The target was the bacterial hydrogenase maturation nickel metallochaperone HypA.

Target sequence: MHDLLAAKDILDAALKEAERKNLKKITKLVIELGKIIDHGEGISQENLEFNLKMVAKGTLAENAQIVIKGINQPVVRLVELEGE

Starting minibinder sequence: QDRADGESALQGGLPPDRYLEYLEILLRVLEVNPPTKAQVERGARQAERSGSTRVAAFLRRYAEAVDKGEPLQPYFDELKQMIAAQAARVAAQ

Predicted starting complex, target first:
């Protein structure tokens, strides 16, 4: 899996939701990551956070707090956002 | 055909349009908020693990340029050329 593409997909979902809510800024992203199921494969929490910070620069999500929760499902998904 | 060049292998198994998107995101990341050498090297390792060996090689060269304080515009121009070539491949399919 391309870690950068996964981060961009999450960011795009966040930006679409922010647009729907007419937010001027995203302050927090909460993401579920199924890292526990795929040891040594898939996306690590550290890499996902790194890539999200890189792709978020210059967007409404710039400097958003990133919270990643490990789950027992083979998914990577945005589950919450906060903004203003 | 059976004479497909190494370009497909260098894309890390992505569909041509997703590889184009990957290159476009990469250019934006490098231009908007230039990463440190260490961040670029981390990105190169990620690209290598994903099978994007041409991108990995490019990023290693870019990291050296950052470290030496060389002008980065030629690297942005090179990545733009890669994007244009990939866009042409997508359009031909």
């Amino acid at each position: 899996m391309h870690d950068l593409l996964a981060a961009k997909d999450i960011l795009d979902a966040a930006l679409k939701e922010a647009e729907r809510k007419n937010l001027k800024k995203i302050t927090k992203l909460v993401i579920e990551l199924g890292k526990i199921i795929d040891h040594g494969e898939g996306i690590s929490q550290e890499n996902l956070e790194f890539n999200l910070k890189m792709v978020a620069k210059g967007t409404l999500a710039e400097n958003a707090q990133i919270v990643i929760k490990g789950i027992n499902q083979p998914v990577v998904r945005l589950v919450e956002l906060e903004g203003e | 055909q059976d004479r497909a060049d190494g370009e497909s292998a260098l894309q890390g198994g992505l569909p041509p349009d997703r590889y184009l998107e990957y290159l476009e995101i990469l250019l934006r990341v490098l231009e908007v908020n230039p990463p440190t050498k260490a961040q670029v090297e981390r990105g190169a390792r990620q690209a290598e693990r994903s099978g994007s060996t041409r991108v990995a090689a490019f990023l290693r060269r870019y990291a050296e340029a950052v470290d030496k304080g060389e002008p980065l515009q030629p690297y942005f121009d090179e990545l733009k050329q890669m994007i244009a070539a990939q866009a042409a491949r997508v359009a031909a399919q």

Every structure and binding outcome described here was computed, and none was measured.

The first candidate carried K68R, which was predicted to do essentially nothing to binding relative to the starting design. Position 68 lay in the binder's fourth helix, where neither lysine nor arginine made a lasting contact with HypA. The mutation kept the positive charge, and the starting design remained the parent sequence.

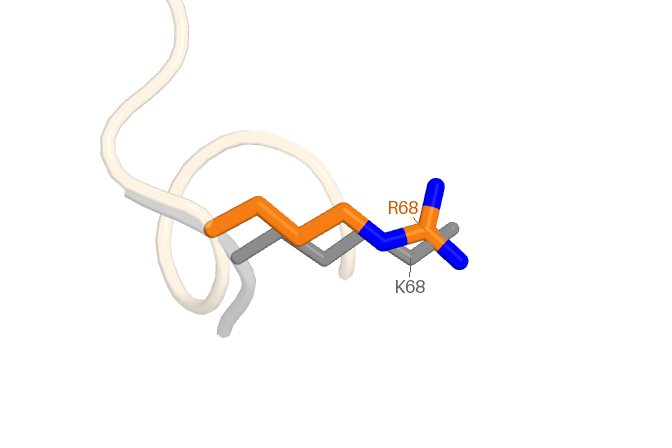
Binder mutation K68R, with the old side chain in gray and the new one in orange; target residues, blue in the close-ups, are too distant to appear here. In every panel, a dashed line is a polar contact in that particular model; a bond that most other predictions lack is treated as absent in the text.

Relative to the parent sequence, L26F+R42K was predicted to bind far worse. Binder Leu26, in helix 2, had only grazed target Leu4. Binder Arg42, in helix 3, had hydrogen-bonded to the target's Glu46 backbone and Asn47 while lying against its Phe50. The candidate could not be placed reliably on HypA, so there were no new contacts to inspect. Lysine lacks arginine's broad hydrogen-bonding group, and phenylalanine may have crowded its surroundings, but either mutation could have been responsible.

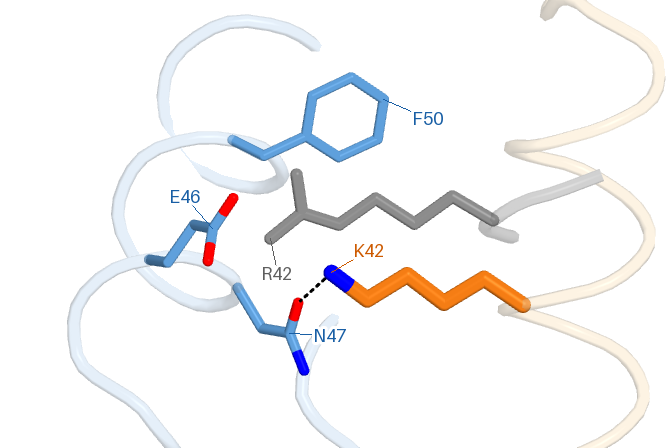
R42K, shown with target Glu46, Asn47 and Phe50.

Following N33W, the binder was expected to hold the target more weakly. Asn33, in a binder loop, had rested against target Lys57. Tryptophan kept that contact and also reached target Met54, but the binder shifted, and its Tyr22 came away from target Leu5. The large ring may have fitted only at the expense of packing elsewhere.

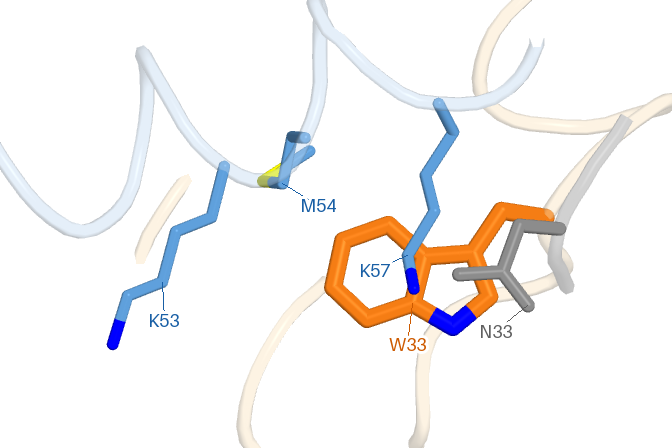
N33W, shown with target Lys53, Met54 and Lys57.

With S50N, the binder was predicted to bind the target more readily. Ser50, in binder helix 3, had sat against target His2. Asparagine preserved that contact and added a hydrogen bond to target Asp3, plausibly because its amide could donate to the carboxylate from farther away than the serine hydroxyl. The gain apparently outweighed the loss of a hydrogen bond between binder Gln46 and target Asn47. This candidate became the parent sequence.

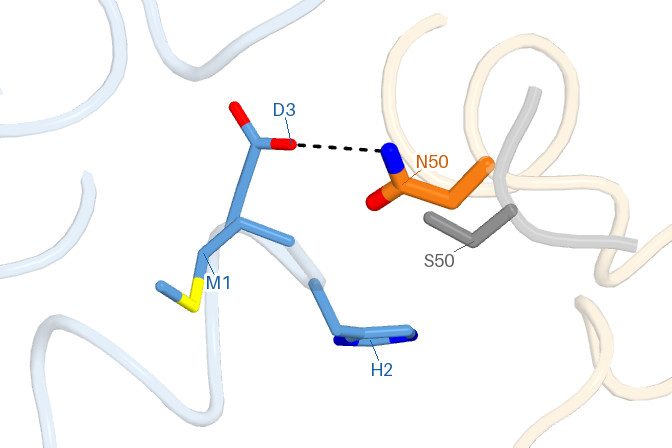
S50N, shown with target Met1, His2 and Asp3.

The modelling suggested that N50Y left affinity far lower than before. Tyrosine lay against target Met1 and His2 but gave up the hydrogen bond to Asp3. The binder also moved, separating its Val29 from target Val55 and breaking the hydrogen bond from its Gln46 to target Asn51. The target's N-terminus seemed to suit a compact polar partner better than a bulky ring.

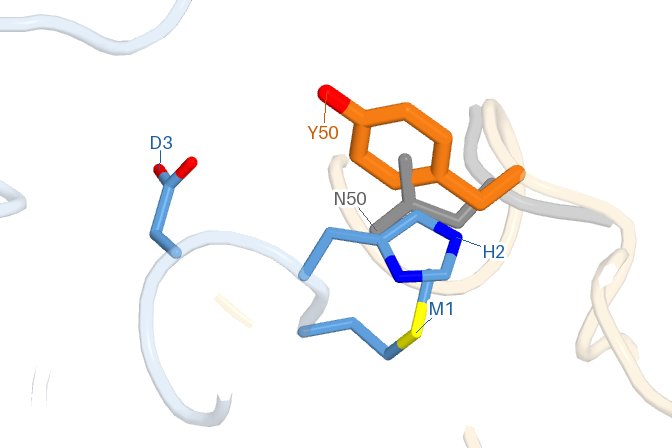
N50Y, with the old binder superimposed on the new pose, beside target Met1, His2 and Asp3.

When introduced into the parent sequence, R42M severely impaired predicted binding. Methionine touched target Asn47 but reproduced neither arginine's hydrogen bonds to target Glu46 and Asn47 nor its packing against Phe50. The pose changed, and binder Asn50 lost its hydrogen bond to target Asp3. A long side chain without a hydrogen-bond donor appeared insufficient to hold this part of helix 3 in place.

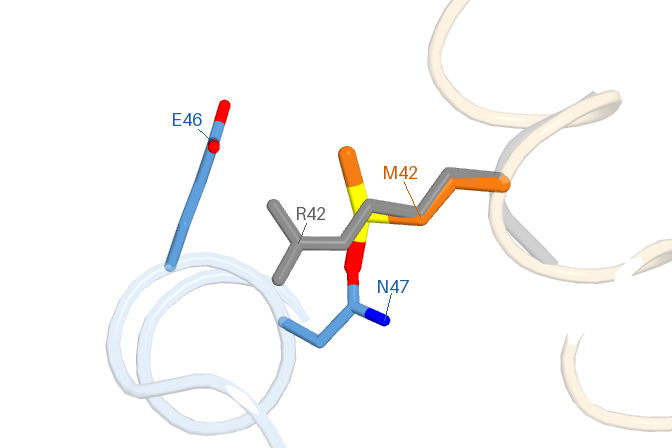
R42M, with the old binder superimposed on the new pose, beside target Glu46 and Asn47.

What R49L did to computed binding was reduce it. Arg49, in binder helix 3, had only brushed target Asp3 and Asn47, and leucine made no persistent contact at all. Next door, binder Asn50 again lost its hydrogen bond to target Asp3. The arginine may have mattered more than its light contacts implied, perhaps by keeping a positive charge near the target's acidic Asp3 and Glu41.

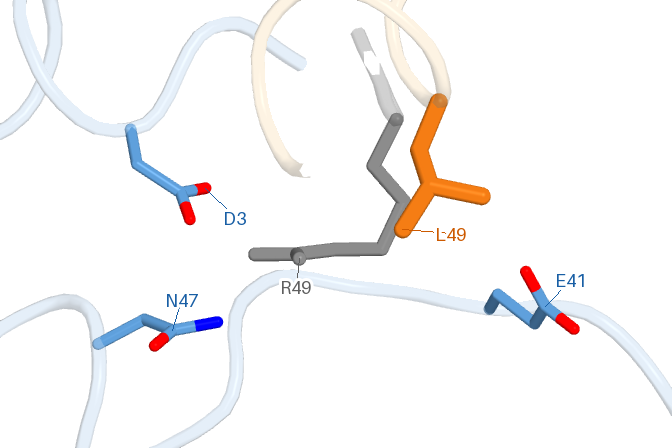
R49L, shown with target Asp3, Glu41 and Asn47.

Compared with the parent sequence, I25T was predicted to bind far better. In binder helix 2, threonine lay against target Leu4 and Lys8, just as isoleucine had. The differences appeared elsewhere: binder Glu21 formed a salt bridge with target Lys8, and binder Gln46 settled against target Asn47. A smaller, more polar neighbour may have made it easier for the lysine to reach the glutamate, while threonine's branched shape preserved the packing. The parent sequence now carried I25T+S50N.

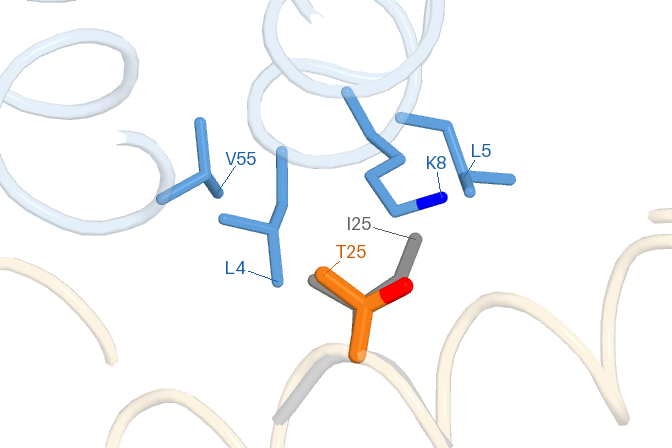
I25T, shown with target Leu4, Leu5, Lys8 and Val55.

After R18Q, the modelled binder bound more weakly. Arg18, in binder helix 2, had laid its side chain against target Leu5 and formed a salt bridge with target Asp9. The shorter, neutral glutamine lost the bridge and scarcely reached Leu5, and binder Tyr22 lost contact with target His2. Both length and positive charge seemed useful opposite this acidic stretch of the target helix.

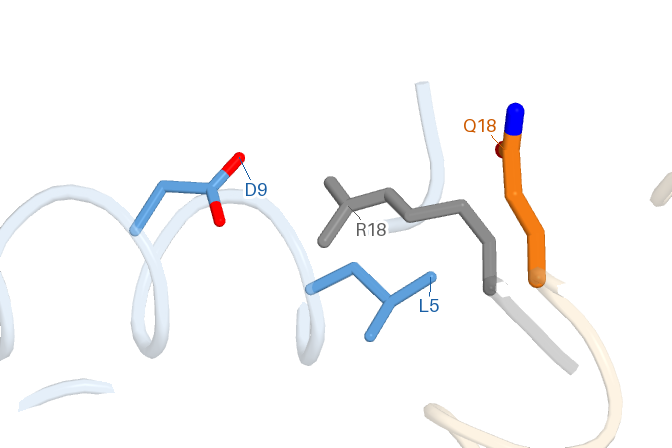
R18Q, shown with target Leu5 and Asp9.

Carrying R42Q+N50T, the binder was expected to bind far less readily. Binder Gln42 still hydrogen-bonded to target Asn47 and touched Phe50, but lacked arginine's bond to the Glu46 backbone. Binder Thr50 packed against and hydrogen-bonded to target His2, whereas Asn50 in this parent sequence had bonded to both the side chain and backbone of target Asp3. Binder Gln46 also came off target Phe50. Both mutated sites lost polar contacts, so the decline could not be assigned to either alone.

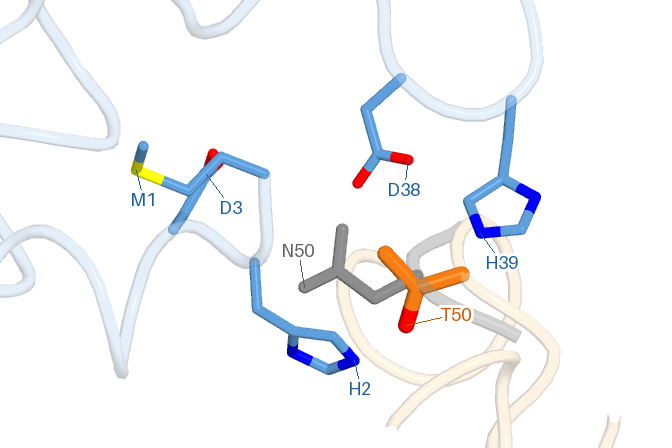
N50T, shown with target Met1, His2, Asp3, Asp38 and His39.

The calculations suggested that D67E left affinity about where it was. Neither aspartate nor glutamate at this position in binder helix 4 engaged the target in a sustained way. Binder Gln46 lost its contact with target Asn47 at no evident cost, and the mutation was not carried forward.

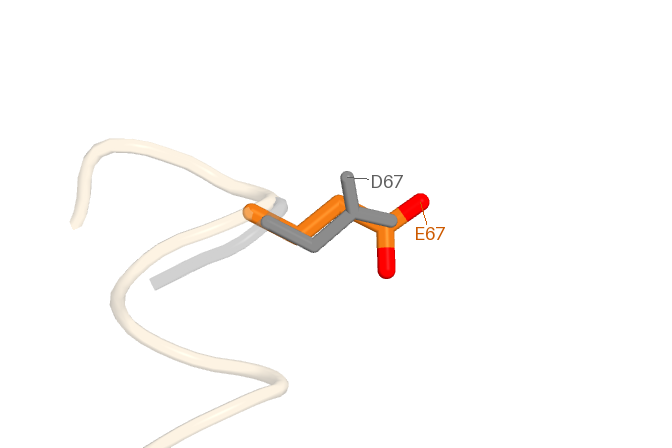
D67E, with no target residue near enough to be drawn.

Placed in the parent sequence, A85R had no appreciable effect on predicted binding. The site lay in binder helix 5, and even the long, charged arginine found no stable partner on HypA. The contact between binder Gln46 and target Asn47 disappeared here too, suggesting that it had contributed little to the gain from I25T. The parent sequence stayed as it was.

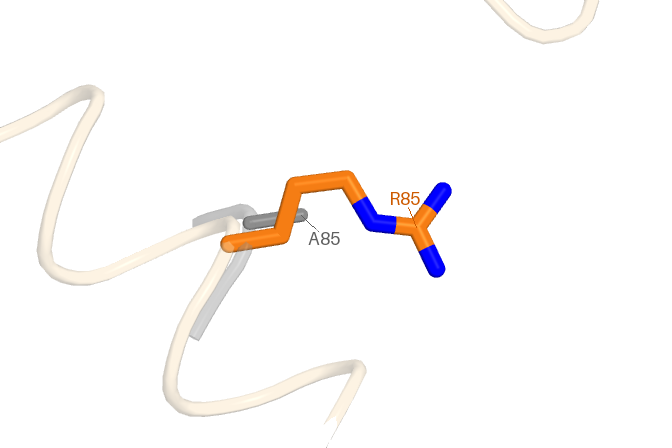
A85R, with no target residue near enough to be drawn.

The predicted effect of R42F was to reduce binding sharply. Phenylalanine packed against target Asn47 and Phe50, but its ring could not replace arginine's hydrogen bonds to Asn47 and the Glu46 backbone. Binder Gln46 also lost contact with target Phe50. As with methionine, nonpolar contact alone seemed a poor substitute at this position.

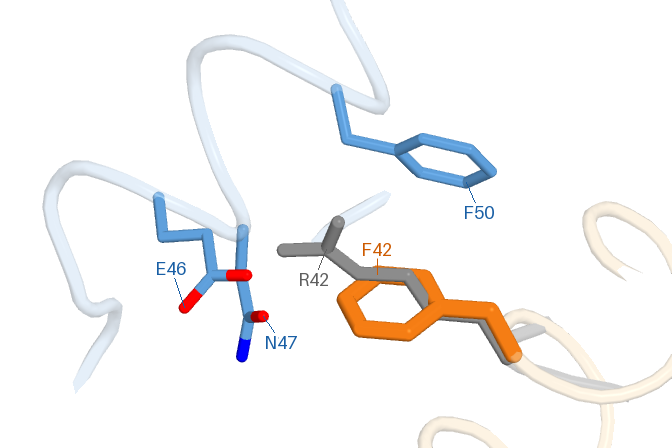
R42F, shown with target Glu46, Asn47 and Phe50.

Relative to the parent sequence, N50G was computed to bind worse. With no side chain, binder position 50 only skimmed target Met1 and His2, and the hydrogen bonds to target Asp3 were gone. Glycine can also loosen a helix, but the simplest reading was the one that fitted serine, tyrosine and threonine as well: only asparagine had hydrogen-bonded to Asp3.

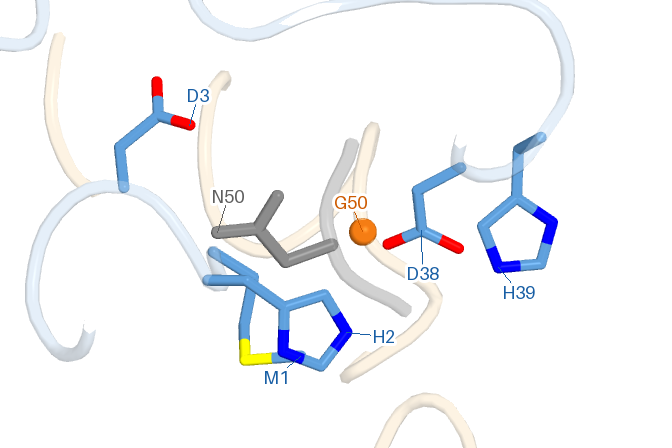
N50G, shown with target Met1, His2, Asp3, Asp38 and His39.

Following E41L+G43L, the binder was predicted to hold the target more strongly. Both sites lay in binder helix 3. Position 41 made no lasting target contact as either glutamate or leucine, whereas Leu43 packed against target Phe50, which glycine had hardly reached. Binder Val29 and Val32 gained backbone hydrogen bonds with target Lys57, while binder Gln46 stopped packing against target Asn47 and Phe50.

Covering the aromatic ring with a hydrophobic side chain was an attractive explanation, and replacing glycine may also have steadied the helix. Neither mutation was tested alone, however, so the credit belonged to the pair. Both entered the parent sequence.

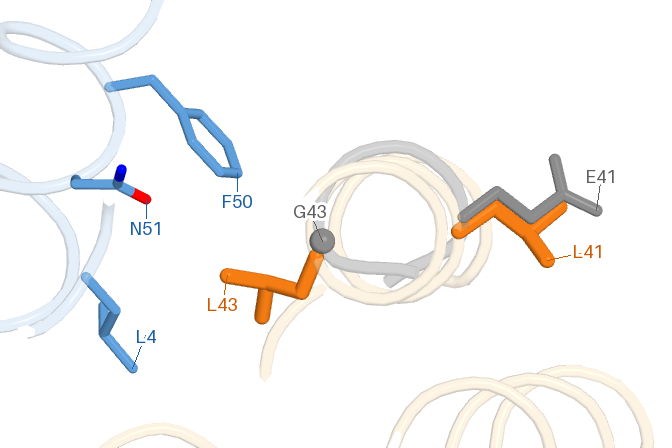
E41L+G43L, shown with target Leu4, Phe50 and Asn51.

The modelling indicated that R42W left affinity roughly unchanged. In this parent sequence, binder Arg42 hydrogen-bonded to target Asn47 and lay against Phe50, but no longer bonded to the Glu46 backbone. Tryptophan kept the Asn47 and Phe50 interactions and also rested against target Glu46. Its indole NH can donate a hydrogen bond, which may have set it apart from methionine and phenylalanine, although the new flanking leucines could also have made the site more tolerant. Arginine was retained.

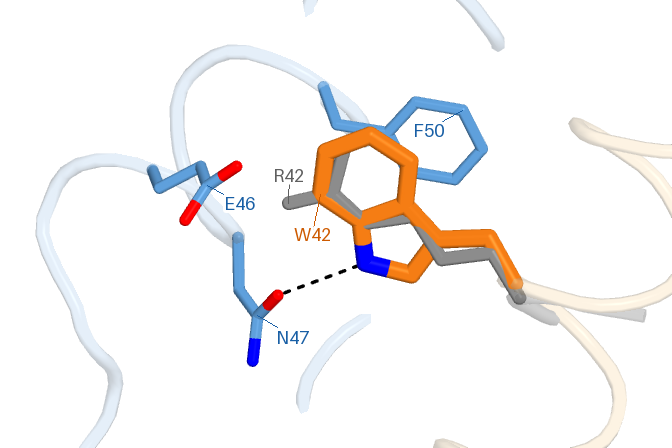
R42W, shown with target Glu46, Asn47 and Phe50.

The best design overall carried I25T+E41L+G43L+S50N. It was predicted to bind far better than the starting design, and its interface was modelled with confidence.

Final sequence: QDRADGESALQGGLPPDRYLEYLETLLRVLEVNPPTKAQVLRLARQAERNGSTRVAAFLRRYAEAVDKGEPLQPYFDELKQMIAAQAARVAAQ

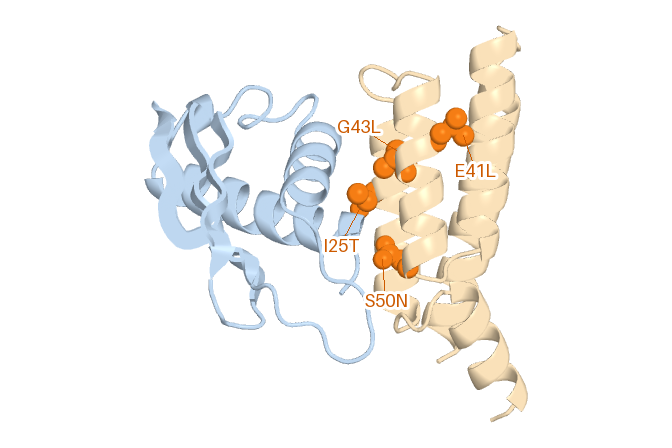
The whole final complex, with the target in pale blue, the binder in pale orange and the side chains that differ from the start as orange spheres.

Taken together, the predictions favored a binder that met HypA with helices 2 and 3 and the loop between them. On the helix 2 side, binder Tyr22 and the nearby loop residue Leu14 covered the patch formed by target His2, Leu4 and Leu5. Binder position 18 did better with a long, positive side chain that reached target Asp9. Position 25 did much better with the small, polar threonine, accompanied by a salt bridge from binder Glu21 to target Lys8. Farther along, binder Arg28, Val29, Val32 and Asn33 held the target's Met54, Val55 and Lys57 through packing and backbone hydrogen bonds.

On binder helix 3, the predictions favored asparagine at position 50 to hydrogen-bond with target Asp3, and arginine at 49, which in the final complex formed salt bridges with target Asp3 and Glu41. Binder position 42 was best served by a large hydrogen-bond donor able to engage target Asn47 while lying against Phe50: arginine or, in the final background, tryptophan. Leucines at binder positions 41 and 43 were favored as a pair, with Leu43 against target Phe50. The predictions argued against bulky rings at binder positions 33 and 50, glycine at 50, purely nonpolar side chains at 42, and loss of the positive charge at 18 or 49. The mutations tried away from the interface, at 67, 68 and 85, offered no predicted gain.